The residue to look at first on this target is a lysine, one of many at the site, because the antibody's light-chain meets it at several separate points. The target is the acyl carrier protein from Candidatus Firestonebacteria (the sequence may be one domain of it), and the binder is an antibody Fv. Both structures and binding changes here come from a computational model; nobody has measured them.

Target: MMIDDLKTVISQTVDMKGKVIKPEIRFVEDLGADYLDMVEVEMAVEDKFNIEILSDKNIVNIKTVADLIKIIKEKKDIQEALV
Starting binder, heavy-chain then light-chain: VH: DVQLKQSGSSLVQPSQSLSVTCTVSGFSLTSYGVHWVRQSPGKGLEWLGVIWYDGSTDYNAAFISRLSITKDNSKSQVFFKMNSLQARDTAIYYCARDFFESSPTGLMEYWGQGTSVTVSS VL: DIQVTQTPSSLSASLGGKVTITCKTSQDIDEFLAWYQHKPGKGPRLLIHYAQFLEPGIPSRFSGSGSGRDYSFSISNLEPEDIATYYCLQFSSRPTFGGGTKLEIK

Modelled complex:
Amino acid sequence: MMIDDLKTVISQTVDMKGKVIKPEIRFVEDLGADYLDMVEVEMAVEDKFNIEILSDKNIVNIKTVADLIKIIKEKKDIQEALV
Amino acid sequence: DVQLKQSGSSLVQPSQSLSVTCTVSGFSLTSYGVHWVRQSPGKGLEWLGVIWYDGSTDYNAAFISRLSITKDNSKSQVFFKMNSLQARDTAIYYCARDFFESSPTGLMEYWGQGTSVTVSS
Amino acid sequence: DIQVTQTPSSLSASLGGKVTITCKTSQDIDEFLAWYQHKPGKGPRLLIHYAQFLEPGIPSRFSGSGSGRDYSFSISNLEPEDIATYYCLQFSSRPTFGGGTKLEIK
């Protein structure tokens, strides 16, 4: 499941604060992530899933784990449509 | 405490309009989206549309031509209007808060009490 | 548009038994699926979000699983208060409810 891959990616880049990763977890409010932490999370996700996030102007606010999952799904759906 | 309170039940004649007001408390309309859903005997639950925290809207394609959702953030009120009602529109109409703060996801957690609408000739 | 096919449309089961309800989607929804309980005279109640996460206050005899296009919901140790209609909801895009499953206990 995608959330299991994200648990791995997020735990390697941000202090989990003893929390279980669920779609509703907020990077800033729940995990205390700062701007650099979010850049590192986005970079790790780009590498893991072979997608572009940081250069996409339409992706302006990633607040929750669910936001990130939807972005990955959207990028995957575009890739599948091109095959 | 999160609450959504809806205006009362209506008896509507065919081709008339339905208006329902959802008054919210315990959260801000600038932070959460509010959805509208109906339950009919023939179709169960149907998602009708949403007004998001930023005021943008999205509608079920089957209803977009006759449905309007608006809000007044300062009064904590969401307004549902549906035109050209027919007998098949007889249902219980609900408003519901989106699960996520400032994230347009479509999951619904807190629900209003429902507004029973009967369309008769 | 994402189509959701919920089966069965109705169930009859014994107290203490187990039932399973299935939702299938027309495309992969990456676990953006929820399960609701709906009783007459009340608003729907969210039981499970993101296919598997039980809401606070919901008994552990309720469970959800699945991935991709195929999702399941189960109630074990059935109790009289479980008499209701159950719906899945996909929320990967514009939300779509399944057709519902009416549960009766004999």

Numbering runs sequentially along each chain shown. The lysine is target K73. In the starting model, light-chain D28 gives it a backbone H-bond, while D30 and S92 pack against it; D30 also forms a salt bridge with target K76. Light-chain F32, Y50 and F53 cover a greasier patch around target I3, P23 and I69. From the heavy-chain, F99 and F100 lean on target E24, and S103 H-bonds to target D67. The parent sequence below always means the best design so far.

## Trial 1: light-chain E31S, F32H and Y50W

Carrying light-chain E31S, F32H and Y50W, the binder is predicted to be severely impaired in binding relative to the parent sequence, which stays in place. In the parent, the CDR-L1 residues E31 and F32 pack on target M1 and on I69 and K70, and Y50 in CDR-L2 packs on P23 and I69. The variant's own pose is too uncertain to read. One likely factor is that histidine is more polar than phenylalanine and suits I69 less well, but the three changes can't be separated.

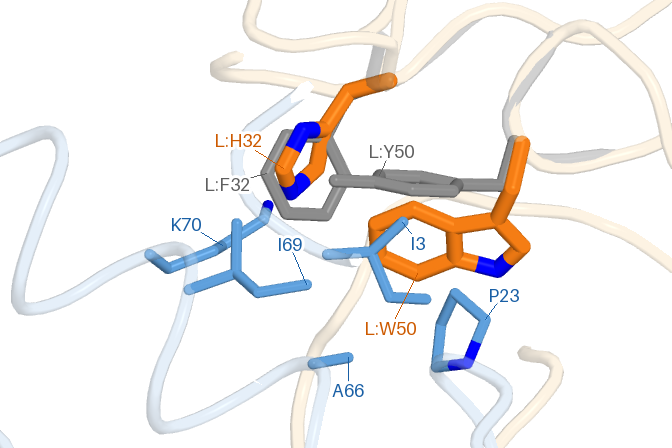
Close-up of light-chain Y50W and F32H laid onto the earlier design's pose, with the old side chains gray, the new ones orange and target residues I3, P23, A66, I69 and K70 blue. Throughout, dashed lines are the polar contacts of just the one model drawn; the text counts only contacts that most of the models share.

## Trial 2: heavy-chain S103F and light-chain S92Q

In the heavy-chain S103F, light-chain S92Q variant, the binder's modelled hold on the target is far weaker, so neither change is kept. S103 sits in CDR-H3 and H-bonds to target D67; S92 sits in CDR-L3 and packs on K73. Phenylalanine has no side-chain group to replace that H-bond, which may be part of the loss. The model doesn't settle on a trustworthy new arrangement, so glutamine's share is unknown.

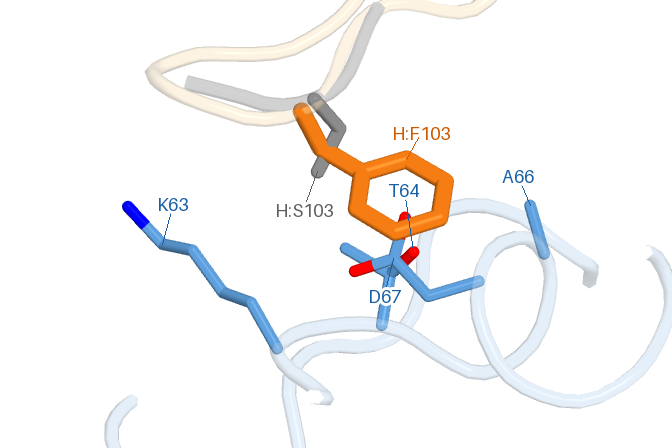
Close-up of heavy-chain S103F laid onto the earlier design's pose, with target residues K63, T64, A66 and D67.

## Trial 3: heavy-chain S103A, light-chain Y50N and F53E

Assessed together, heavy-chain S103A with light-chain Y50N and F53E: the binder is expected to underperform the parent sequence by a wide margin, and the parent stands. S103 again starts with its H-bond to target D67, which alanine's side chain can't make. In CDR-L2, Y50 packs on P23 and I69, and F53 on I3, K22 and P23. Both lose their aromatic rings here, probably a poor trade beside isoleucine and proline. The new contacts can't be read with confidence.

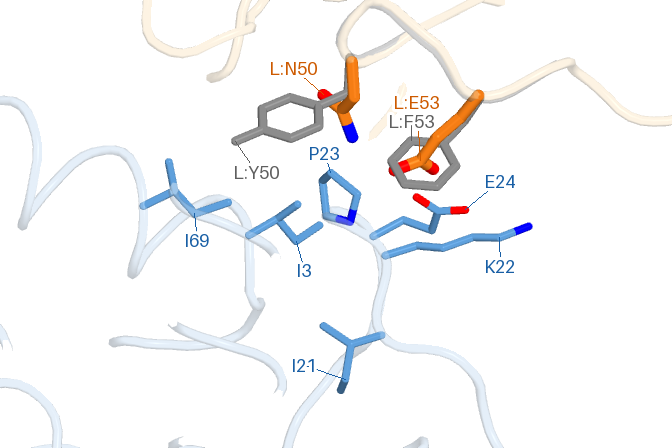
Close-up of light-chain F53E and Y50N laid onto the earlier design's pose, with target residues I3, I21, K22, P23, E24 and I69.

## Trial 4: light-chain D28Y and Y50S

Record for the substitution set light-chain D28Y and Y50S, standing against the parent sequence: it underperforms by a large predicted margin and is dropped. D28, in CDR-L1, holds K73 through its backbone, so a new side chain there needn't remove that bond directly. Y50 packs on target P23 and I69, and serine is far too small to cover the same surface, which is the plainer suspect. With no dependable pose for the variant, that stays an inference.

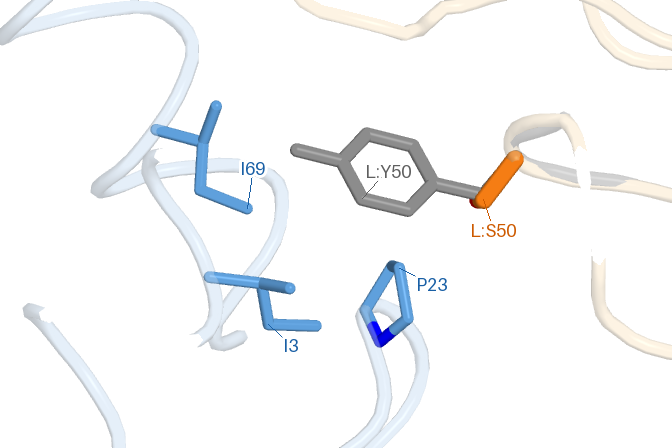
Close-up of light-chain Y50S laid onto the earlier design's pose, with target residues I3, P23 and I69.

## Trial 5: light-chain F32Y, F53L and F91L

The thing to know about light-chain F32Y, F53L and F91L is that, as a set, they greatly weaken the predicted interaction with the target; the parent is unchanged. F32 packs on I69 and K70, and F53 on I3, K22 and P23. F91, in CDR-L3, has no steady target contact to lose. Leucine at 53 stays greasy but gives up the aromatic ring, which may matter next to P23 and K22. The variant's pose is unreliable, and no single change can be blamed.

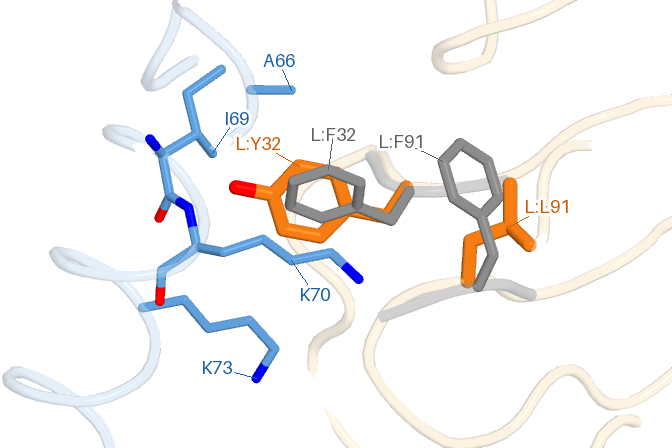
Close-up of light-chain F32Y and F91L laid onto the earlier design's pose, with target residues A66, I69, K70 and K73.

## Trial 6: light-chain I29V and D30E

Carrying light-chain I29V and D30E, the binder is predicted to be about unchanged in binding relative to the parent sequence, which is retained. Both residues are in CDR-L1. Position 29 only grazes K73, before and after. D30 starts out packed on target M2 and K73 with a salt bridge to K76; E30 keeps just the packing on K73. The likely reason for so little effect is that both changes are conservative: one greasy residue for another, one acid for another.

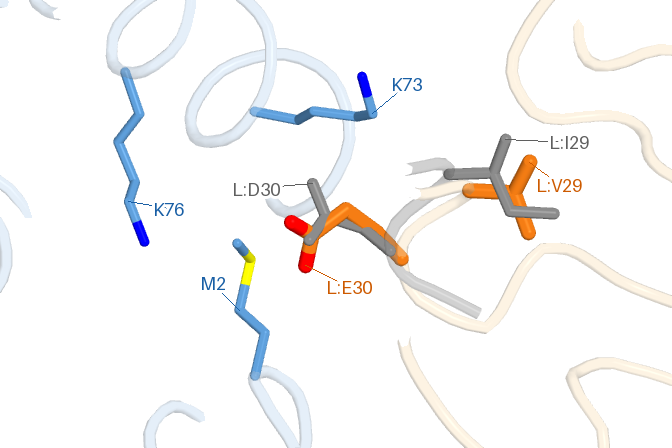
Close-up of light-chain D30E and I29V, with target residues M2, K73 and K76.

## Trial 7: heavy-chain F99K and light-chain F53Y

In the heavy-chain F99K, light-chain F53Y variant, the binder's computed hold on the target is stronger, and both changes carry forward. F99, in CDR-H3, packs on target E24; K99 has no steady contact at all. Y53 keeps its predecessor's packing on I3, K22 and P23, and light-chain S67 now packs on M1. Tyrosine preserves the ring while adding a polar group, which plausibly suits a patch that mixes greasy residues with lysine. The two changes aren't tested apart.

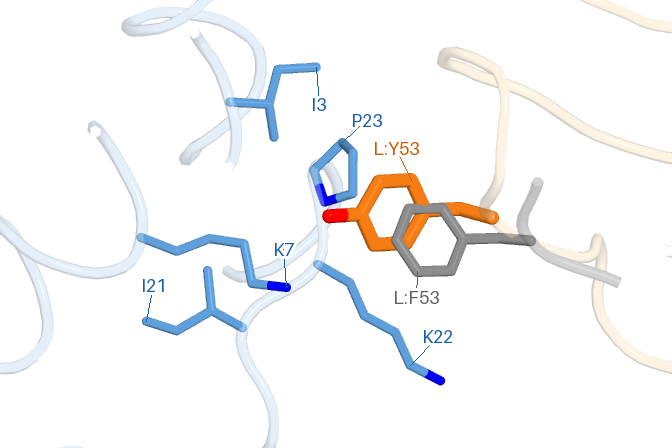
Close-up of light-chain F53Y, with target residues I3, K7, I21, K22 and P23.

## Trial 8: light-chain F32I, A51G and Q52Y

Assessed on the new parent, light-chain F32I, A51G and Q52Y: the binder is predicted to outperform the parent sequence by a large margin, and all three changes are kept. I32 still packs on I69 and K73 but gives up K70. Position 51 touches nothing steadily either way. Y52, in CDR-L2, packs on M1, where Q52 only grazed M1 and D4. S92 regains packing on K73, Y50 loses I3, and D30 is no longer close to the like-charged target D77. Easing that repulsion may help, though the credit is shared.

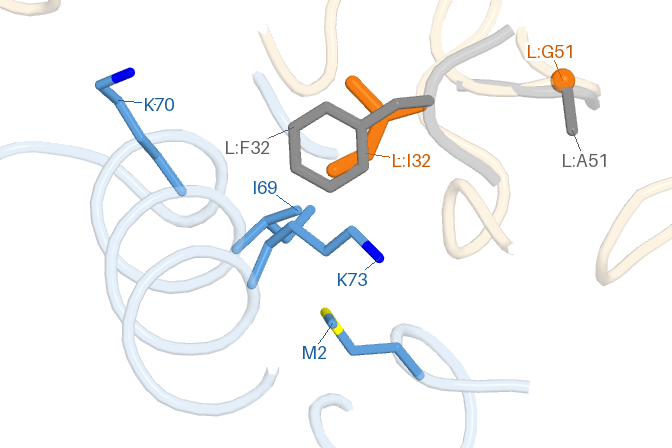
Close-up of light-chain F32I and A51G, with target residues M2, I69, K70 and K73.

## Trial 9: heavy-chain S103L and light-chain D30E

Record for heavy-chain S103L with light-chain D30E, standing against the parent sequence: it underperforms in the prediction, and the parent holds its place. L103 packs on D67 and I71 but loses the H-bond to D67. D30 now bridges both K73 and K76; E30 keeps only the salt bridge to K76, along with packing on M2. Lost polar and charged contacts are a reasonable explanation. D30E was nearly neutral alongside I29V, so it isn't clearly the culprit.

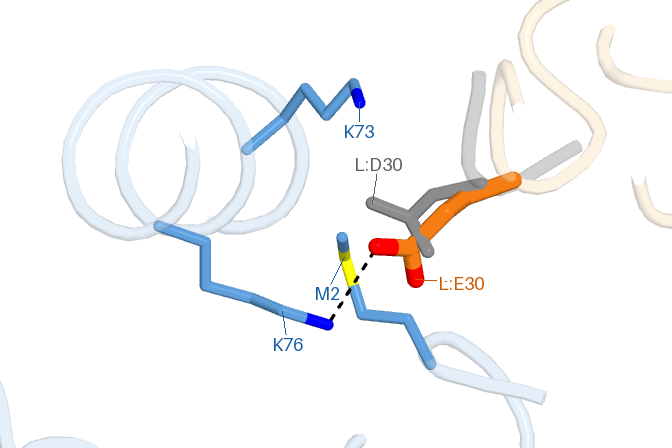
Close-up of light-chain D30E, with target residues M2, K73 and K76.

## Trial 10: heavy-chain F100L, light-chain D28E and Y53E

The thing to know about heavy-chain F100L with light-chain D28E and Y53E is that the set is predicted to weaken the interaction with the target severely, so it goes no further. F100, in CDR-H3, packs on target E24 and A66. D28 still offers its backbone H-bond to K73. Y53 packs on I3, K22 and P23 and by now also H-bonds to K7. Glutamate could attract those lysines, but it has no ring to lay against I3 and P23, a likely cost. The variant's contacts can't be trusted.

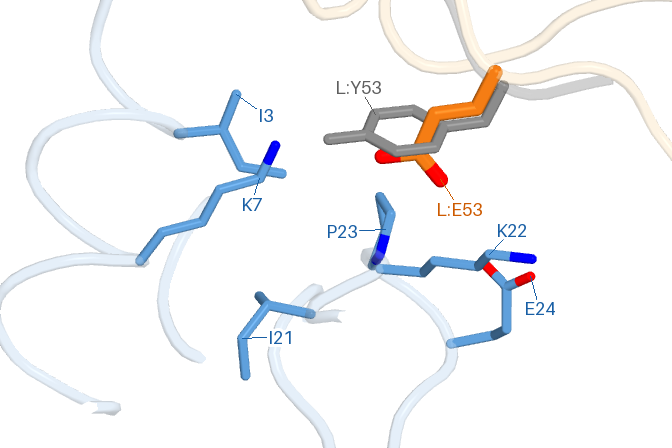
Close-up of light-chain Y53E laid onto the earlier design's pose, with target residues I3, K7, I21, K22, P23 and E24.

## Trial 11: light-chain E31L, I32T and Y53W

Carrying light-chain E31L, I32T and Y53W, the binder is expected to be badly impaired in binding relative to the parent sequence, which remains. E31 packs on M1, and its side chain H-bonds to the backbone of target M2; leucine can't make that bond. I32 packs on I69 and K73, where threonine is smaller and more polar. Tryptophan keeps an aromatic ring at 53 but is bulkier. The lost H-bond is one plausible cause among three, and the modelled pose is too shaky to choose.

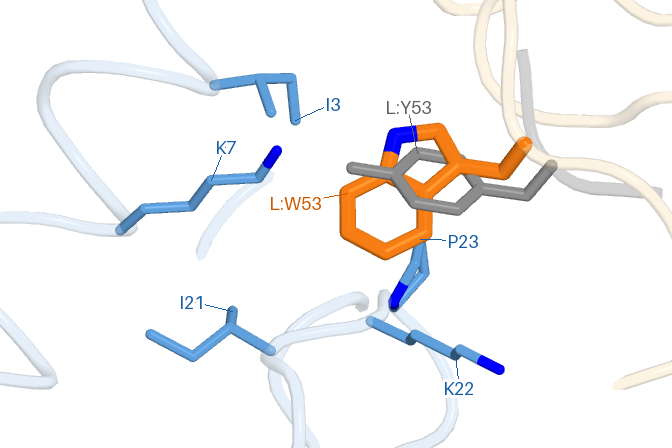
Close-up of light-chain Y53W, with target residues I3, K7, I21, K22 and P23.

## Trial 12: light-chain Y53R and S92K

In the light-chain Y53R, S92K variant, the binder's predicted hold on the target is much weaker, and the parent stays as it was. Y53 H-bonds to K7 and packs on I3, K22 and P23, while S92 packs on K73. Both replacements put a positive charge where the target already shows lysines, so repulsion is the likely problem. The model gives no firm placement for either new side chain.

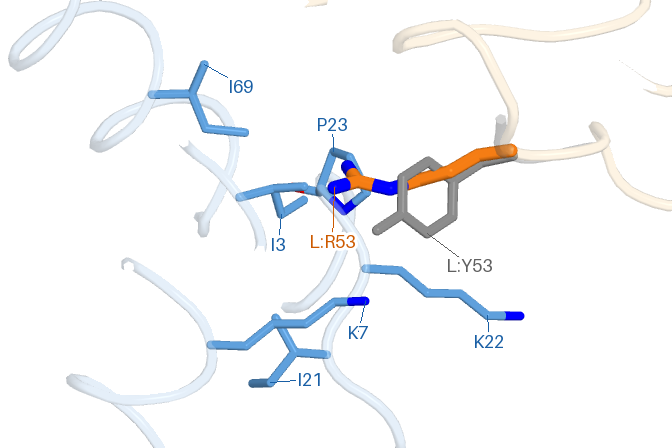
Close-up of light-chain Y53R laid onto the earlier design's pose, with target residues I3, K7, I21, K22, P23 and I69.

## Trial 13: heavy-chain D98N and light-chain E31D

Assessed as a pair, heavy-chain D98N and light-chain E31D: the binder is predicted to outperform the parent sequence, and both changes carry forward. The contacts don't explain it. Position 98, in CDR-H3, has no steady target contact before or after. D31 only grazes M1 and I3, losing the H-bond to M2's backbone. Heavy-chain P104 loses a backbone H-bond to K70, Y52 its packing on M1, and Y53 its packing on I3. What can be said is that D31 keeps the acidic charge near a lysine-rich surface.

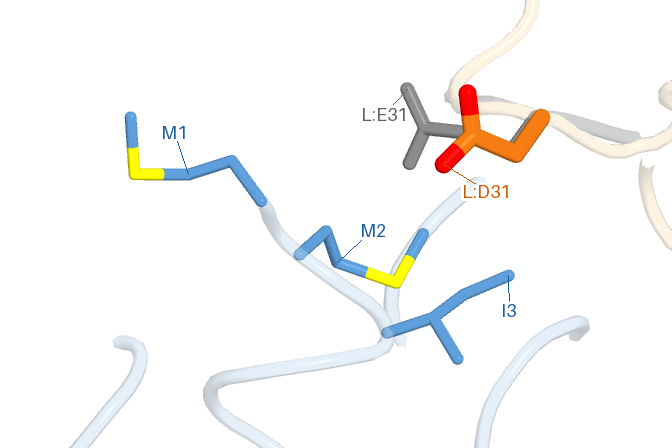
Close-up of light-chain E31D, with target residues M1, M2 and I3.

## Trial 14: heavy-chain P104Y and light-chain I29W

Record for heavy-chain P104Y with light-chain I29W, standing against the parent sequence: it underperforms heavily in the model, and neither change is kept. The contacts offer little explanation. Position 104 still only grazes K70, position 29 still only grazes K73, and Y52 even regains its packing on M1. Both new side chains are large, so crowding is possible, but nothing in the contacts confirms it.

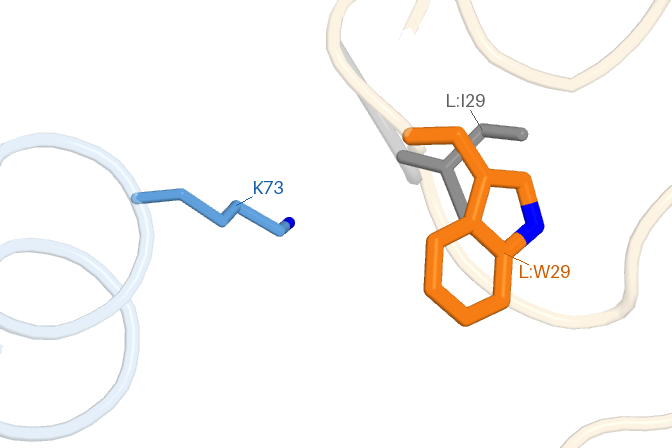
Close-up of light-chain I29W, with target residue K73.

## Trial 15: light-chain I29E and Y53H

The thing to know about light-chain I29E and Y53H is that together they weaken the predicted interaction with the target, so the parent is kept. E29 still only grazes K73. Y53 gives up its H-bond to K7 and its packing on K22 and P23; H53 turns to E24 instead. The whole pose shifts: heavy-chain E101 and P104 gain backbone H-bonds to K63 and K70, and P104 packs on D67, but F100 loses E24 and A66, and D30 loses its packing on K73. The gains apparently don't cover the losses.

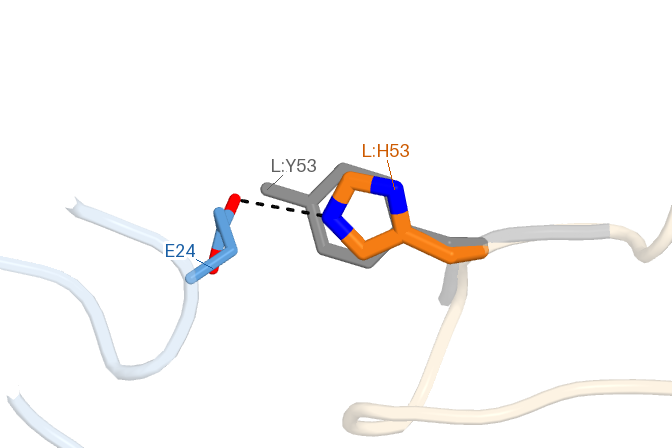
Close-up of light-chain Y53H with the old binder laid onto the new pose, showing target residue E24.

## Trial 16: light-chain I29T, D30N and S92D

Carrying light-chain I29T, D30N and S92D, the binder is predicted to be far worse in binding than the parent sequence, which is left as it stands. N30 still packs on M2 and K73 but is uncharged, so the salt bridges to K73 and K76 go. D92 adds a salt bridge to K73, and Y53 loses its H-bond to K7. T29 has no steady contact. Losing the charge at 30 is a likely contributor, and the new acid at 92 evidently doesn't make up for the set's losses.

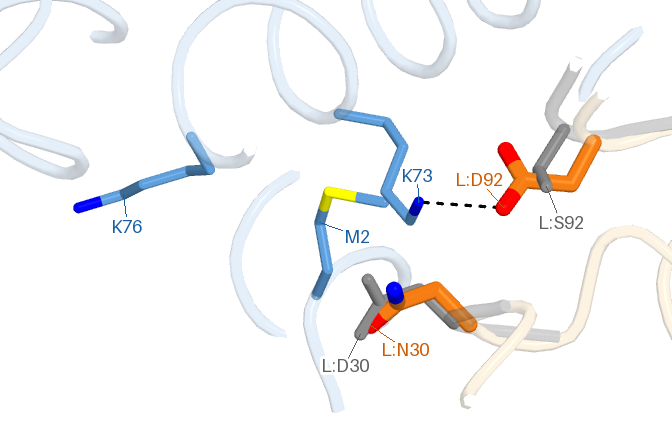
Close-up of light-chain D30N and S92D, with target residues M2, K73 and K76.

## The best design, and what this target wants

The overall best is the parent set in trial 13. It carries heavy-chain D98N and F99K, and light-chain E31D, F32I, A51G, Q52Y and F53Y. It is predicted to bind far better than the start.

Final binder, heavy-chain then light-chain: VH: DVQLKQSGSSLVQPSQSLSVTCTVSGFSLTSYGVHWVRQSPGKGLEWLGVIWYDGSTDYNAAFISRLSITKDNSKSQVFFKMNSLQARDTAIYYCARNKFESSPTGLMEYWGQGTSVTVSS VL: DIQVTQTPSSLSASLGGKVTITCKTSQDIDDILAWYQHKPGKGPRLLIHYGYYLEPGIPSRFSGSGSGRDYSFSISNLEPEDIATYYCLQFSSRPTFGGGTKLEIK

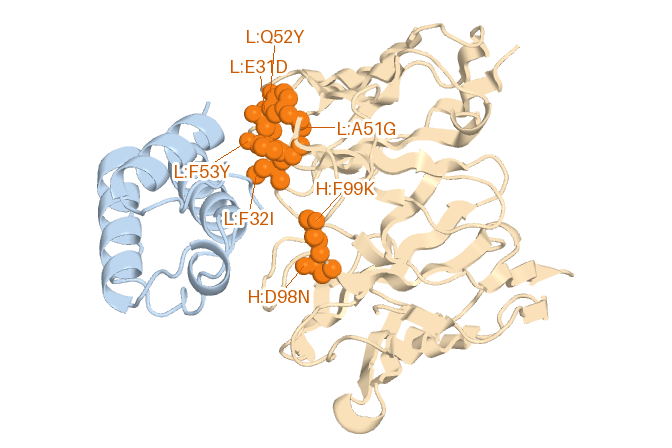
The whole final complex, target pale blue and binder pale orange, with the side chains that differ from the start as orange spheres.

The predictions favor a binder that meets the lysines with acids and the greasy patch with well-fitted, mostly aromatic side chains. At light-chain 30, aspartate reaches K73 and K76; glutamate ranges from neutral to worse depending on its company, and the set with asparagine does badly. At light-chain 53, tyrosine looks best, resting on K22 and P23 and H-bonding to K7. Sets with leucine, tryptophan, histidine, glutamate or arginine there all lose.

Keep tyrosine at light-chain 50, against I3, P23, A66 and I69, and isoleucine at 32, against I69 and K73. Keep serine at light-chain 92, beside K73, since the sets with glutamine, lysine or aspartate all fall. Keep serine at heavy-chain 103 for its H-bond to D67; phenylalanine, alanine and leucine each appear only in losing sets. Heavy-chain F100, on E24 and A66, is also worth leaving alone, on thinner evidence.

Avoid adding positive charge facing the lysines, stripping rings from the CDR-L2 patch, or enlarging light-chain 29, where only valine is tolerated. Nearly all these changes were tested in company, so treat each position as a strong hint rather than a proven rule.